Varying a minibinder against a response regulator transcription factor

The starting design was a helical minibinder of 87 residues, and its target was a response regulator transcription factor from the Terrabacteria group. All structures here were generated by modelling, and all effects on binding were predicted from them, not measured.

Starting design: SPVEFTAEDVKLEDFLADVLKEALRNGLSAEEVAEKVRNRMTAKLLEKLIKAYKQAAEKYGKDGGLMRRAAKLLEKVLKLFRAFGNN

Target sequence: MAGYTEHLTEREREILALVTQGASNRQIAENLYLTEGTVKNHMSSILSKLGVRDRTQAVLKAKKMGLV

The two are predicted to dock like this:
Amino acid sequence: MAGYTEHLTEREREILALVTQGASNRQIAENLYLTEGTVKNHMSSILSKLGVRDRTQAVLKAKKMGLV
Amino acid sequence: SPVEFTAEDVKLEDFLADVLKEALRNGLSAEEVAEKVRNRMTAKLLEKLIKAYKQAAEKYGKDGGLMRRAAKLLEKVLKLFRAFGNN
Repeated sequence: MAGYTEHLTEREREILALVTQGASNRQIAENLYLTEGTVKNHMSSILSKLGVRDRTQAVLKAKKMGLV
Repeated sequence: SPVEFTAEDVKLEDFLADVLKEALRNGLSAEEVAEKVRNRMTAKLLEKLIKAYKQAAEKYGKDGGLMRRAAKLLEKVLKLFRAFGNN
């Protein structure tokens, strides 16, 4: 089923990859030249698109599905 | 006071972040950056982002160097926007 990965933008995939590597929102923000507020907005979108409730579940699902 | 961003502002921030990445990595001038963004960015949005990057740089301390560099570059771009009548 071509579901969740087709809905993640390139930016969202970049953020998810950094999250799975243990990056904080601050580290993601500086790495990508984004504000932390925008990183948090992208995280909310990622969680919604993956159908998960929190960052830990997002990491586990991303690794299981080979998204990172 | 925190800087407020709309959903449209967030999309334009993503665009600007890619331009900033290229500019700071490759040494683009403020004039080159201004040309790349002039049809999408306004002076008002640049002011909001400059404030946000300066706040981040202060919060991050010694780790805020990239945000400080970004803010300084955008200040130059803002001056160009104001000189040419961009919003």

The binder sat over the target loop of Tyr33, Leu34 and Thr35 and the helices around it. On binder helix 1, Glu13 hydrogen-bonded to target Thr35 and Thr38, Asp14 and Asp18 formed salt bridges with target Arg11, and Ala17, Leu20, Lys21 and Leu24 lay against target Tyr33. From helix 3, Tyr53 bonded to the backbone of that target tyrosine, while Lys59 and Tyr60 reached target Glu36. On helix 4, Leu66 and Met67 together covered target Ala29, Glu30 and Tyr33. Each step made one binder mutation in the best design so far, called the reference.

Step 1. Tyr60Glu replaced a helix 3 ring that rested on target Arg26 and Glu36 and hydrogen-bonded to the latter. The verdict was that predicted binding worsened, so the starting design remained the reference. The glutamate could not be placed reliably, and repulsion from target Glu36 is therefore only a possible explanation.

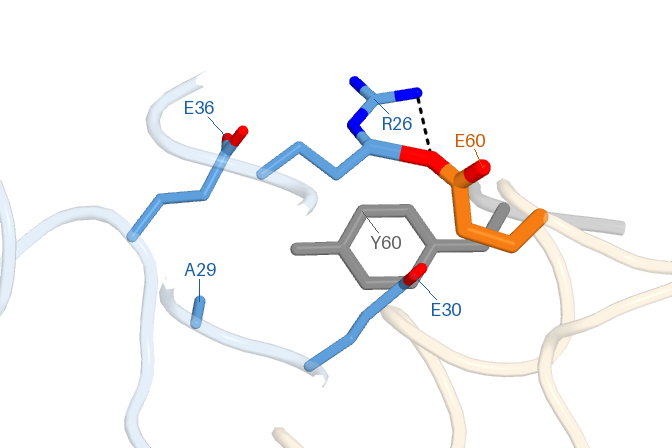
Tyr60Glu is shown with the old side chain in gray, the new one in orange, and target Arg26, Ala29, Glu30 and Glu36 in blue. These views use one predicted model apiece and draw its polar contacts as dashes; the description keeps to bonds found in a majority of the models.

Step 2. Ala56Asp changed a helix 3 residue that had no consistent contact with the target. With aspartate in place, the target was predicted to be engaged far better, and this variant became the reference. Asp56 lay against target Thr35 and hydrogen-bonded to the backbone of target Glu36. Backbone NH groups at the start of a helix often lack partners and suit a short carboxylate, which probably outweighed the like charge of the Glu36 side chain.

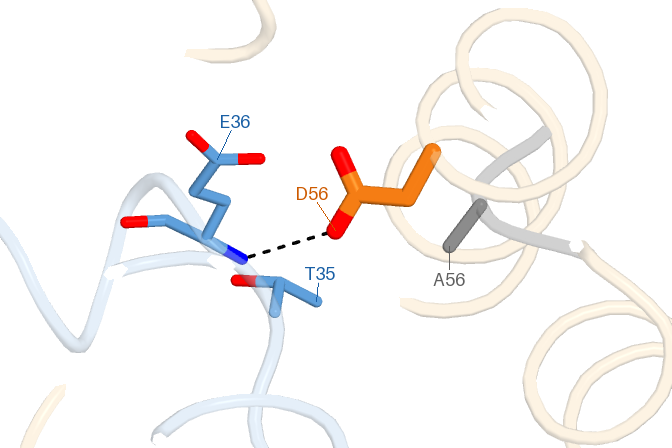
Ala56Asp is shown beside target Thr35 and Glu36.

Step 3. Lys59Asn removed a helix 3 charge that paired with target Glu36 but also lay near target Lys40. The mutation had a neutral influence on predicted binding and was not kept. Asn59 made no lasting contact, so the lost attraction and the relieved repulsion may have roughly cancelled.

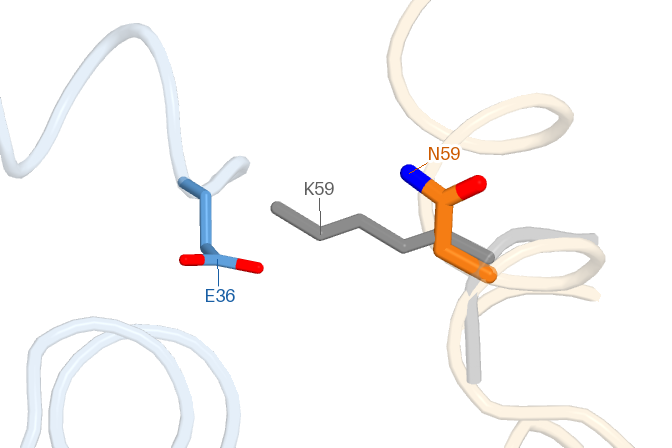
Lys59Asn is shown with target Glu36.

Step 4. Leu20Met altered a helix 1 residue that only grazed target Tyr33 in the reference. Computed binding went down, and leucine stayed. Methionine made equally little contact with the ring, while binder Asp56 lost its packing against target Thr35. The longer chain may have disturbed how the binder sat without adding anything useful.

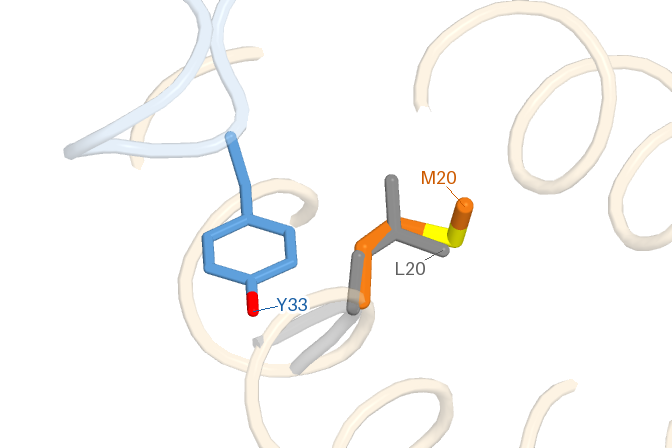
Leu20Met is shown with target Tyr33.

Step 5. Asp56Leu replaced the carboxylate that touched target Thr35 and bonded to the backbone of target Glu36. When leucine was put in, predicted affinity fell sharply, so Asp56 was retained. Leucine still met Thr35, but its side chain could not accept a hydrogen bond. Together with the alanine comparison, this suggested that the position depended on polar bonding more than on filling space.

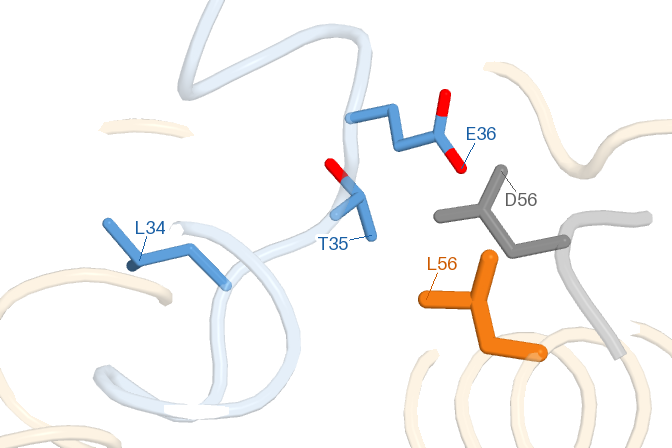
Asp56Leu is shown beside target Leu34, Thr35 and Glu36.

Step 6. Asp63Glu lengthened a binder loop residue that formed a salt bridge with target Arg26. The predicted verdict was steady binding, and the reference stood. Glu63 only brushed target Arg26 and Glu30, which implied that the original bridge contributed little.

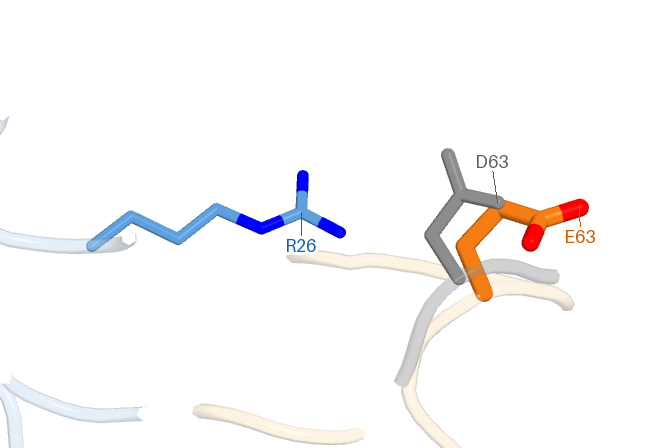
Asp63Glu is shown with target Arg26.

Step 7. Asp14Glu extended a helix 1 residue that hydrogen-bonded to target His42 and held target Arg11 through packing, a salt bridge and a backbone hydrogen bond. With glutamate there, modelled engagement was far worse than for the reference, and the mutation was dropped. Glu14 kept the side-chain contacts but lost the backbone bond. Binder Asp56 also parted from target Thr35, and binder Asp63 from target Arg26. The extra methylene may have forced the binder to shift to keep its charge paired.

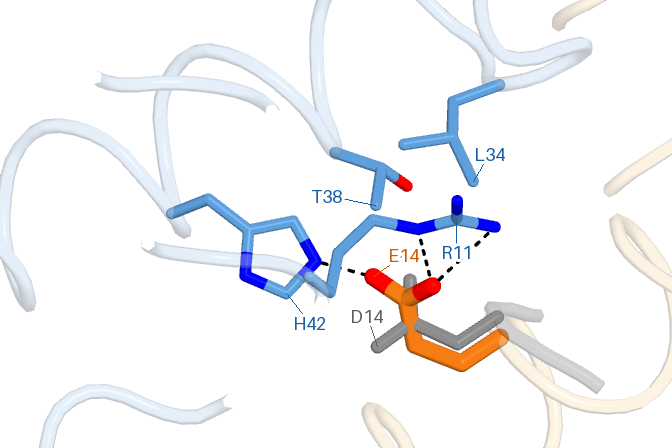
Asp14Glu is shown among target Arg11, Leu34, Thr38 and His42.

Step 8. Tyr60Arg put a positive charge in place of the ring that lay on target Arg26 and bonded to target Glu36. This change strongly disfavored predicted binding, and tyrosine stayed. Arg60 gained a salt bridge with target Glu30 but sat against the like charge of Arg26, while binder Lys59 lost its bridge to Glu36. With both charges present on this patch of the target, either an acid or a base at position 60 probably met some repulsion.

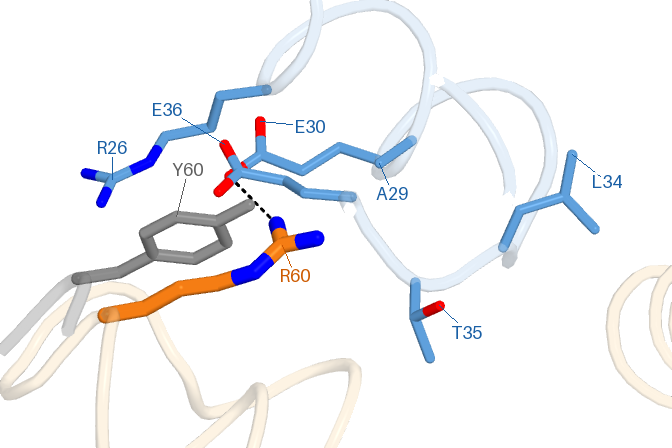
Tyr60Arg is shown with target residues including Arg26, Glu30 and Glu36.

Step 9. Leu20Tyr placed an aromatic ring where leucine had scarcely reached target Tyr33. Predicted binding was far down against the reference, which was kept. Tyr20 did pack against Tyr33, while binder Asp56 again lost its packing on target Thr35. The added contact did not help, perhaps because the bulk displaced neighboring parts of the binder.

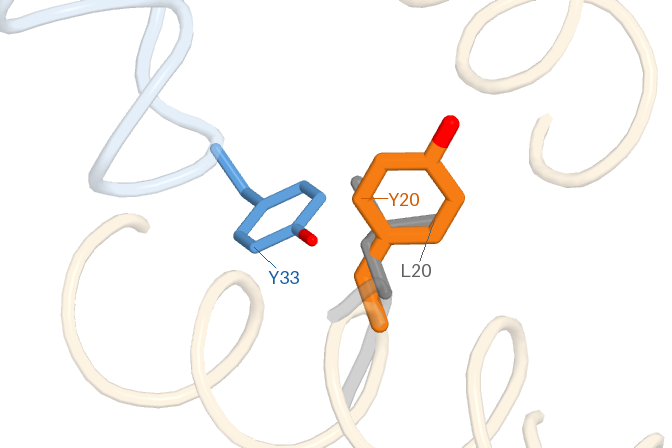
Leu20Tyr is shown beside target Tyr33.

Step 10. Ala70Ile enlarged a helix 4 residue that had no stable contact with the target. When isoleucine went in, predicted affinity rose, and Ala56Asp/Ala70Ile became the reference. Ile70 reached target Tyr33 and probably helped to bury its ring in nonpolar surface. Binder Asp56 lost its packing on target Thr35 here too, so that loss alone was unlikely to explain the earlier setbacks.

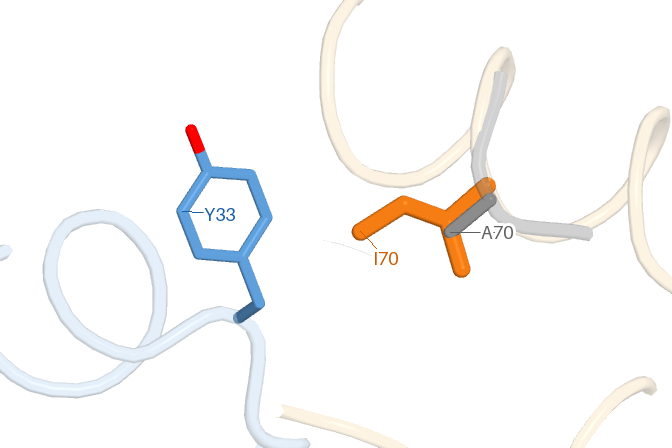
Ala70Ile is shown with target Tyr33.

Step 11. Leu20Val shortened the residue at the fringe of target Tyr33. The verdict on predicted binding was little change, and leucine was retained. Valine likewise made only a glancing contact. Taken with methionine and tyrosine, it suggested that position 20 tolerated a smaller side chain more readily than a longer or bulkier one.

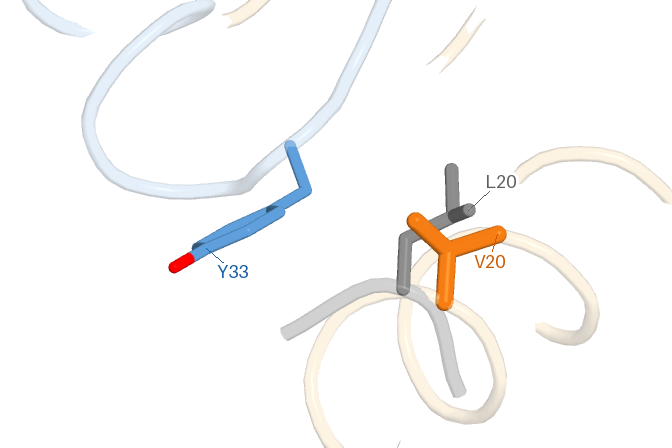
Leu20Val is shown next to target Tyr33.

Step 12. Leu66Ala trimmed a helix 4 side chain that lay across target Glu30 and Tyr33. With alanine in place, the target was predicted to be held less well, so Leu66 stayed. Ala66 had no consistent target contact and was presumably too short to cover this surface.

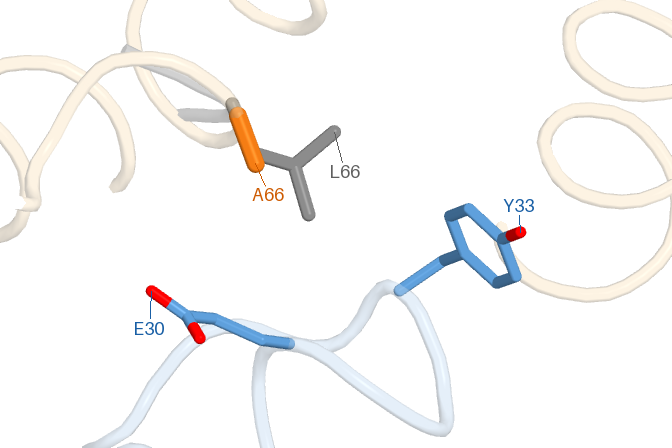
Leu66Ala is shown with target Glu30 and Tyr33.

Step 13. Leu24Arg introduced a charge at a helix 1 position that rested against target Tyr33. Its computed influence on binding was neutral, and it was not carried forward. Arg24 still met the ring, and binder Leu20 now packed there too. The long arginine side chain could apparently stand in for leucine.

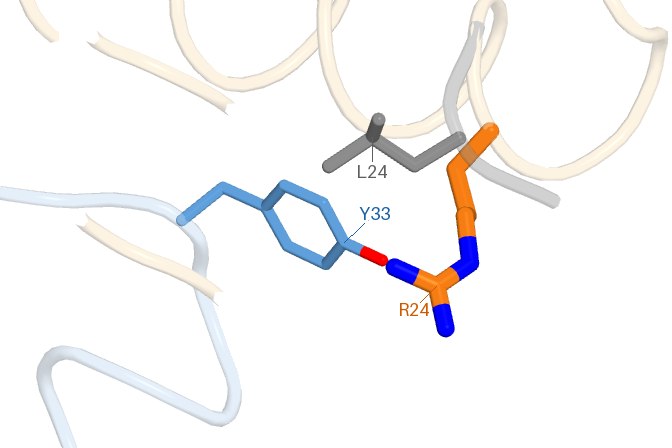
Leu24Arg is shown beside target Tyr33.

Step 14. Asp14Ala removed the carboxylate that linked target Arg11 and His42. Predicted binding was down against the reference, and aspartate stayed. Ala14 kept only the backbone hydrogen bond to Arg11. Glutamate had preserved the side-chain contacts and alanine the backbone bond, so aspartate probably suited the site because it allowed both.

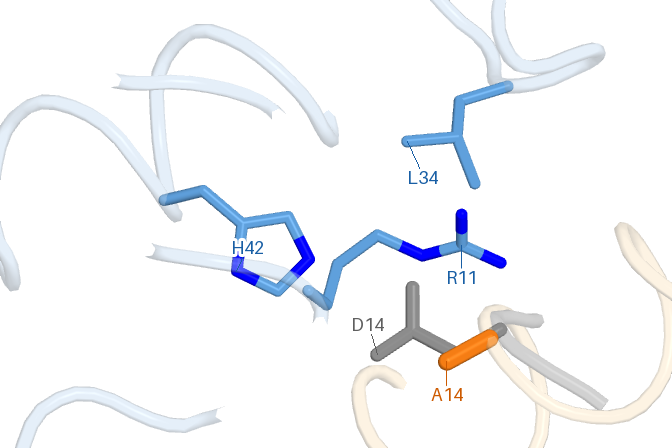
Asp14Ala is shown with target Arg11, Leu34 and His42.

Step 15. Glu13Asn changed a helix 1 residue that, in this reference, touched and hydrogen-bonded to target Thr38 alone. When asparagine was introduced, predicted affinity rose, making Glu13Asn/Ala56Asp/Ala70Ile the reference. Asn13 lay against target Leu34 and Thr38 and bonded to Thr38 and to both the side chain and backbone of target Thr35. Binder Phe5 also regained contact with Thr35. A shorter amide, able to donate as well as accept hydrogen bonds, seemed to fit these threonines better.

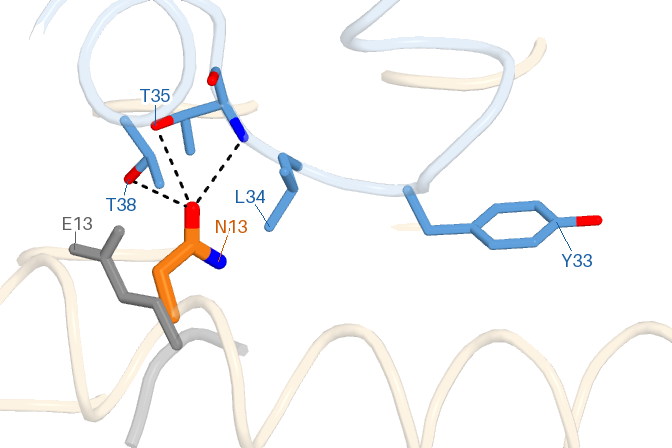
Glu13Asn is shown among target Tyr33, Leu34, Thr35 and Thr38.

Step 16. Ala17Trp replaced a helix 1 methyl group that sat against target Tyr33 and Leu34. The predicted verdict was much weaker binding, and alanine was kept. Trp17 touched target Arg11, Leu32, Tyr33 and Leu34 and bonded to the Leu32 backbone. However, target Thr35 lost a hydrogen bond with binder Asn13 and its packing with binder Phe5. The large ring probably acted as a wedge in a closely fitting region.

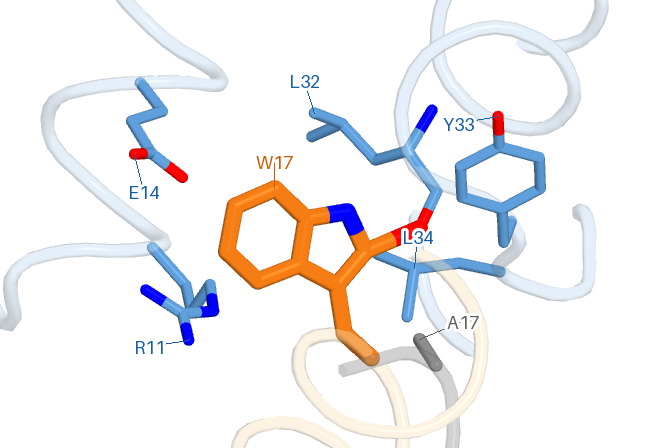
Ala17Trp is shown with target Arg11, Glu14, Leu32, Tyr33 and Leu34.

Step 17. Leu66Arg exchanged the leucine covering target Glu30 and Tyr33 for a longer, charged residue. With arginine there, the target was predicted to be engaged about as well as by the reference, which stood. Arg66 stayed against Tyr33 and hydrogen-bonded to the Glu30 backbone. Given the alanine result, reaching this surface seemed to matter more than being strictly nonpolar.

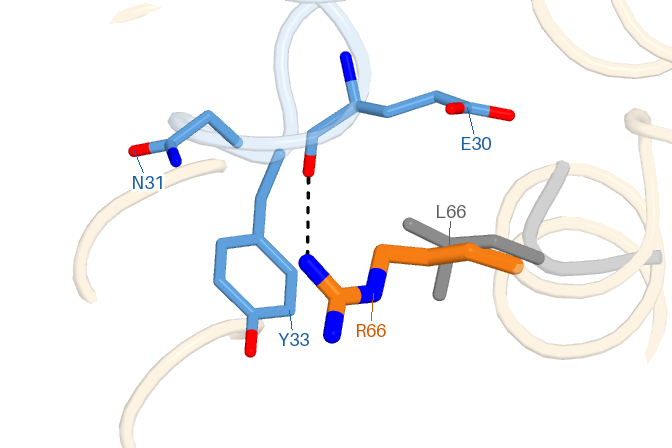
Leu66Arg is shown beside target Glu30, Asn31 and Tyr33.

Step 18. Tyr60Ser removed the ring that rested on target Arg26 and Glu36 and bonded to the latter. The mutation was neutral for predicted binding and was not adopted. Ser60 only skimmed target Arg26 and Glu30. Binder Lys59 lost its bridge to Glu36, while binder Asp56 gained packing there. The ring thus appeared dispensable, pointing to charge as the trouble with glutamate and arginine, although those were tried in earlier references.

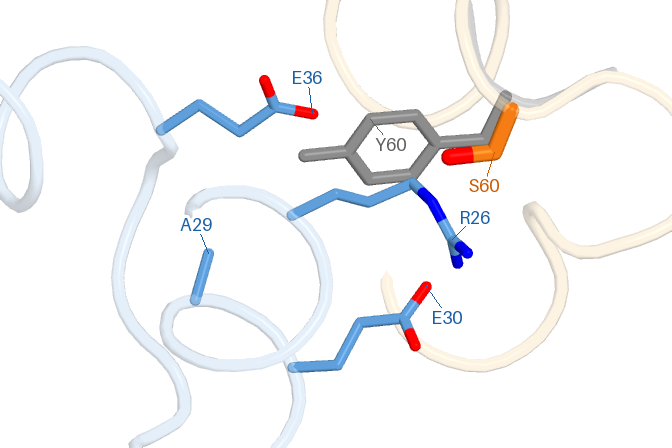
Tyr60Ser is shown with target Arg26, Ala29, Glu30 and Glu36.

Step 19. Leu24Arg again replaced the leucine against target Tyr33, now in a reference containing Asn13. Computed binding was flat, and the reference was unchanged. Arg24 kept the contact, and binder Leu20 joined it. Binder Lys21 gained packing on target Leu32 but approached the like charge of target Arg11. Position 24 again seemed to accept either side chain.

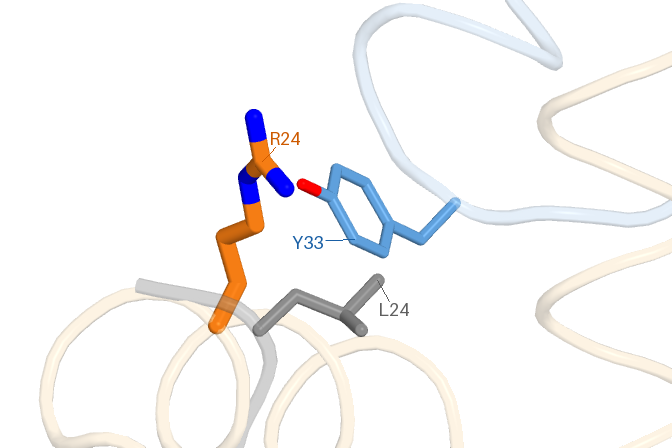
Leu24Arg is shown with target Tyr33.

The best design overall was Glu13Asn/Ala56Asp/Ala70Ile. It was predicted to bind far better than the start, and its interface was modelled with confidence.

Final design: SPVEFTAEDVKLNDFLADVLKEALRNGLSAEEVAEKVRNRMTAKLLEKLIKAYKQDAEKYGKDGGLMRRIAKLLEKVLKLFRAFGNN

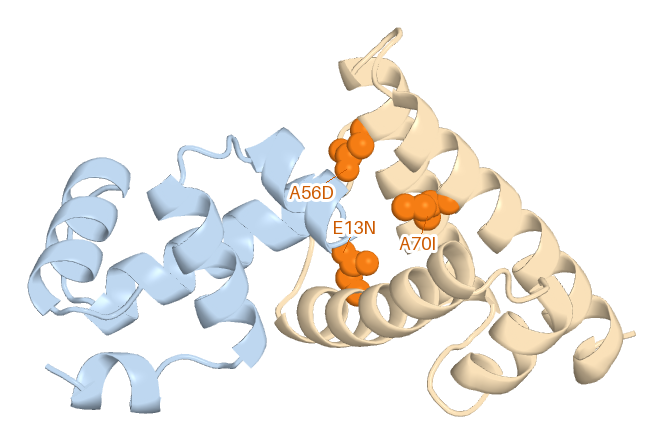
The final complex is shown with the target in pale blue, the binder in pale orange, and the side chains that differ from the start as orange spheres.

For this target, the predictions favored short polar side chains at three binder positions: Asp56 at the backbone of target Glu36, Asn13 at target Thr35 and Thr38, and Asp14 between target Arg11 and His42. They also favored surrounding target Tyr33 with a small residue at binder position 17, a larger nonpolar one such as isoleucine at 70, and one long enough to reach it at 66. Binder positions 24, 59 and 63 tolerated the substitutions tried. The changes to avoid, by these predictions, were added length or bulk at 17 and 20, either charge at 60, a nonpolar residue at 56, truncation at 66, and lengthening or removing the acid at 14.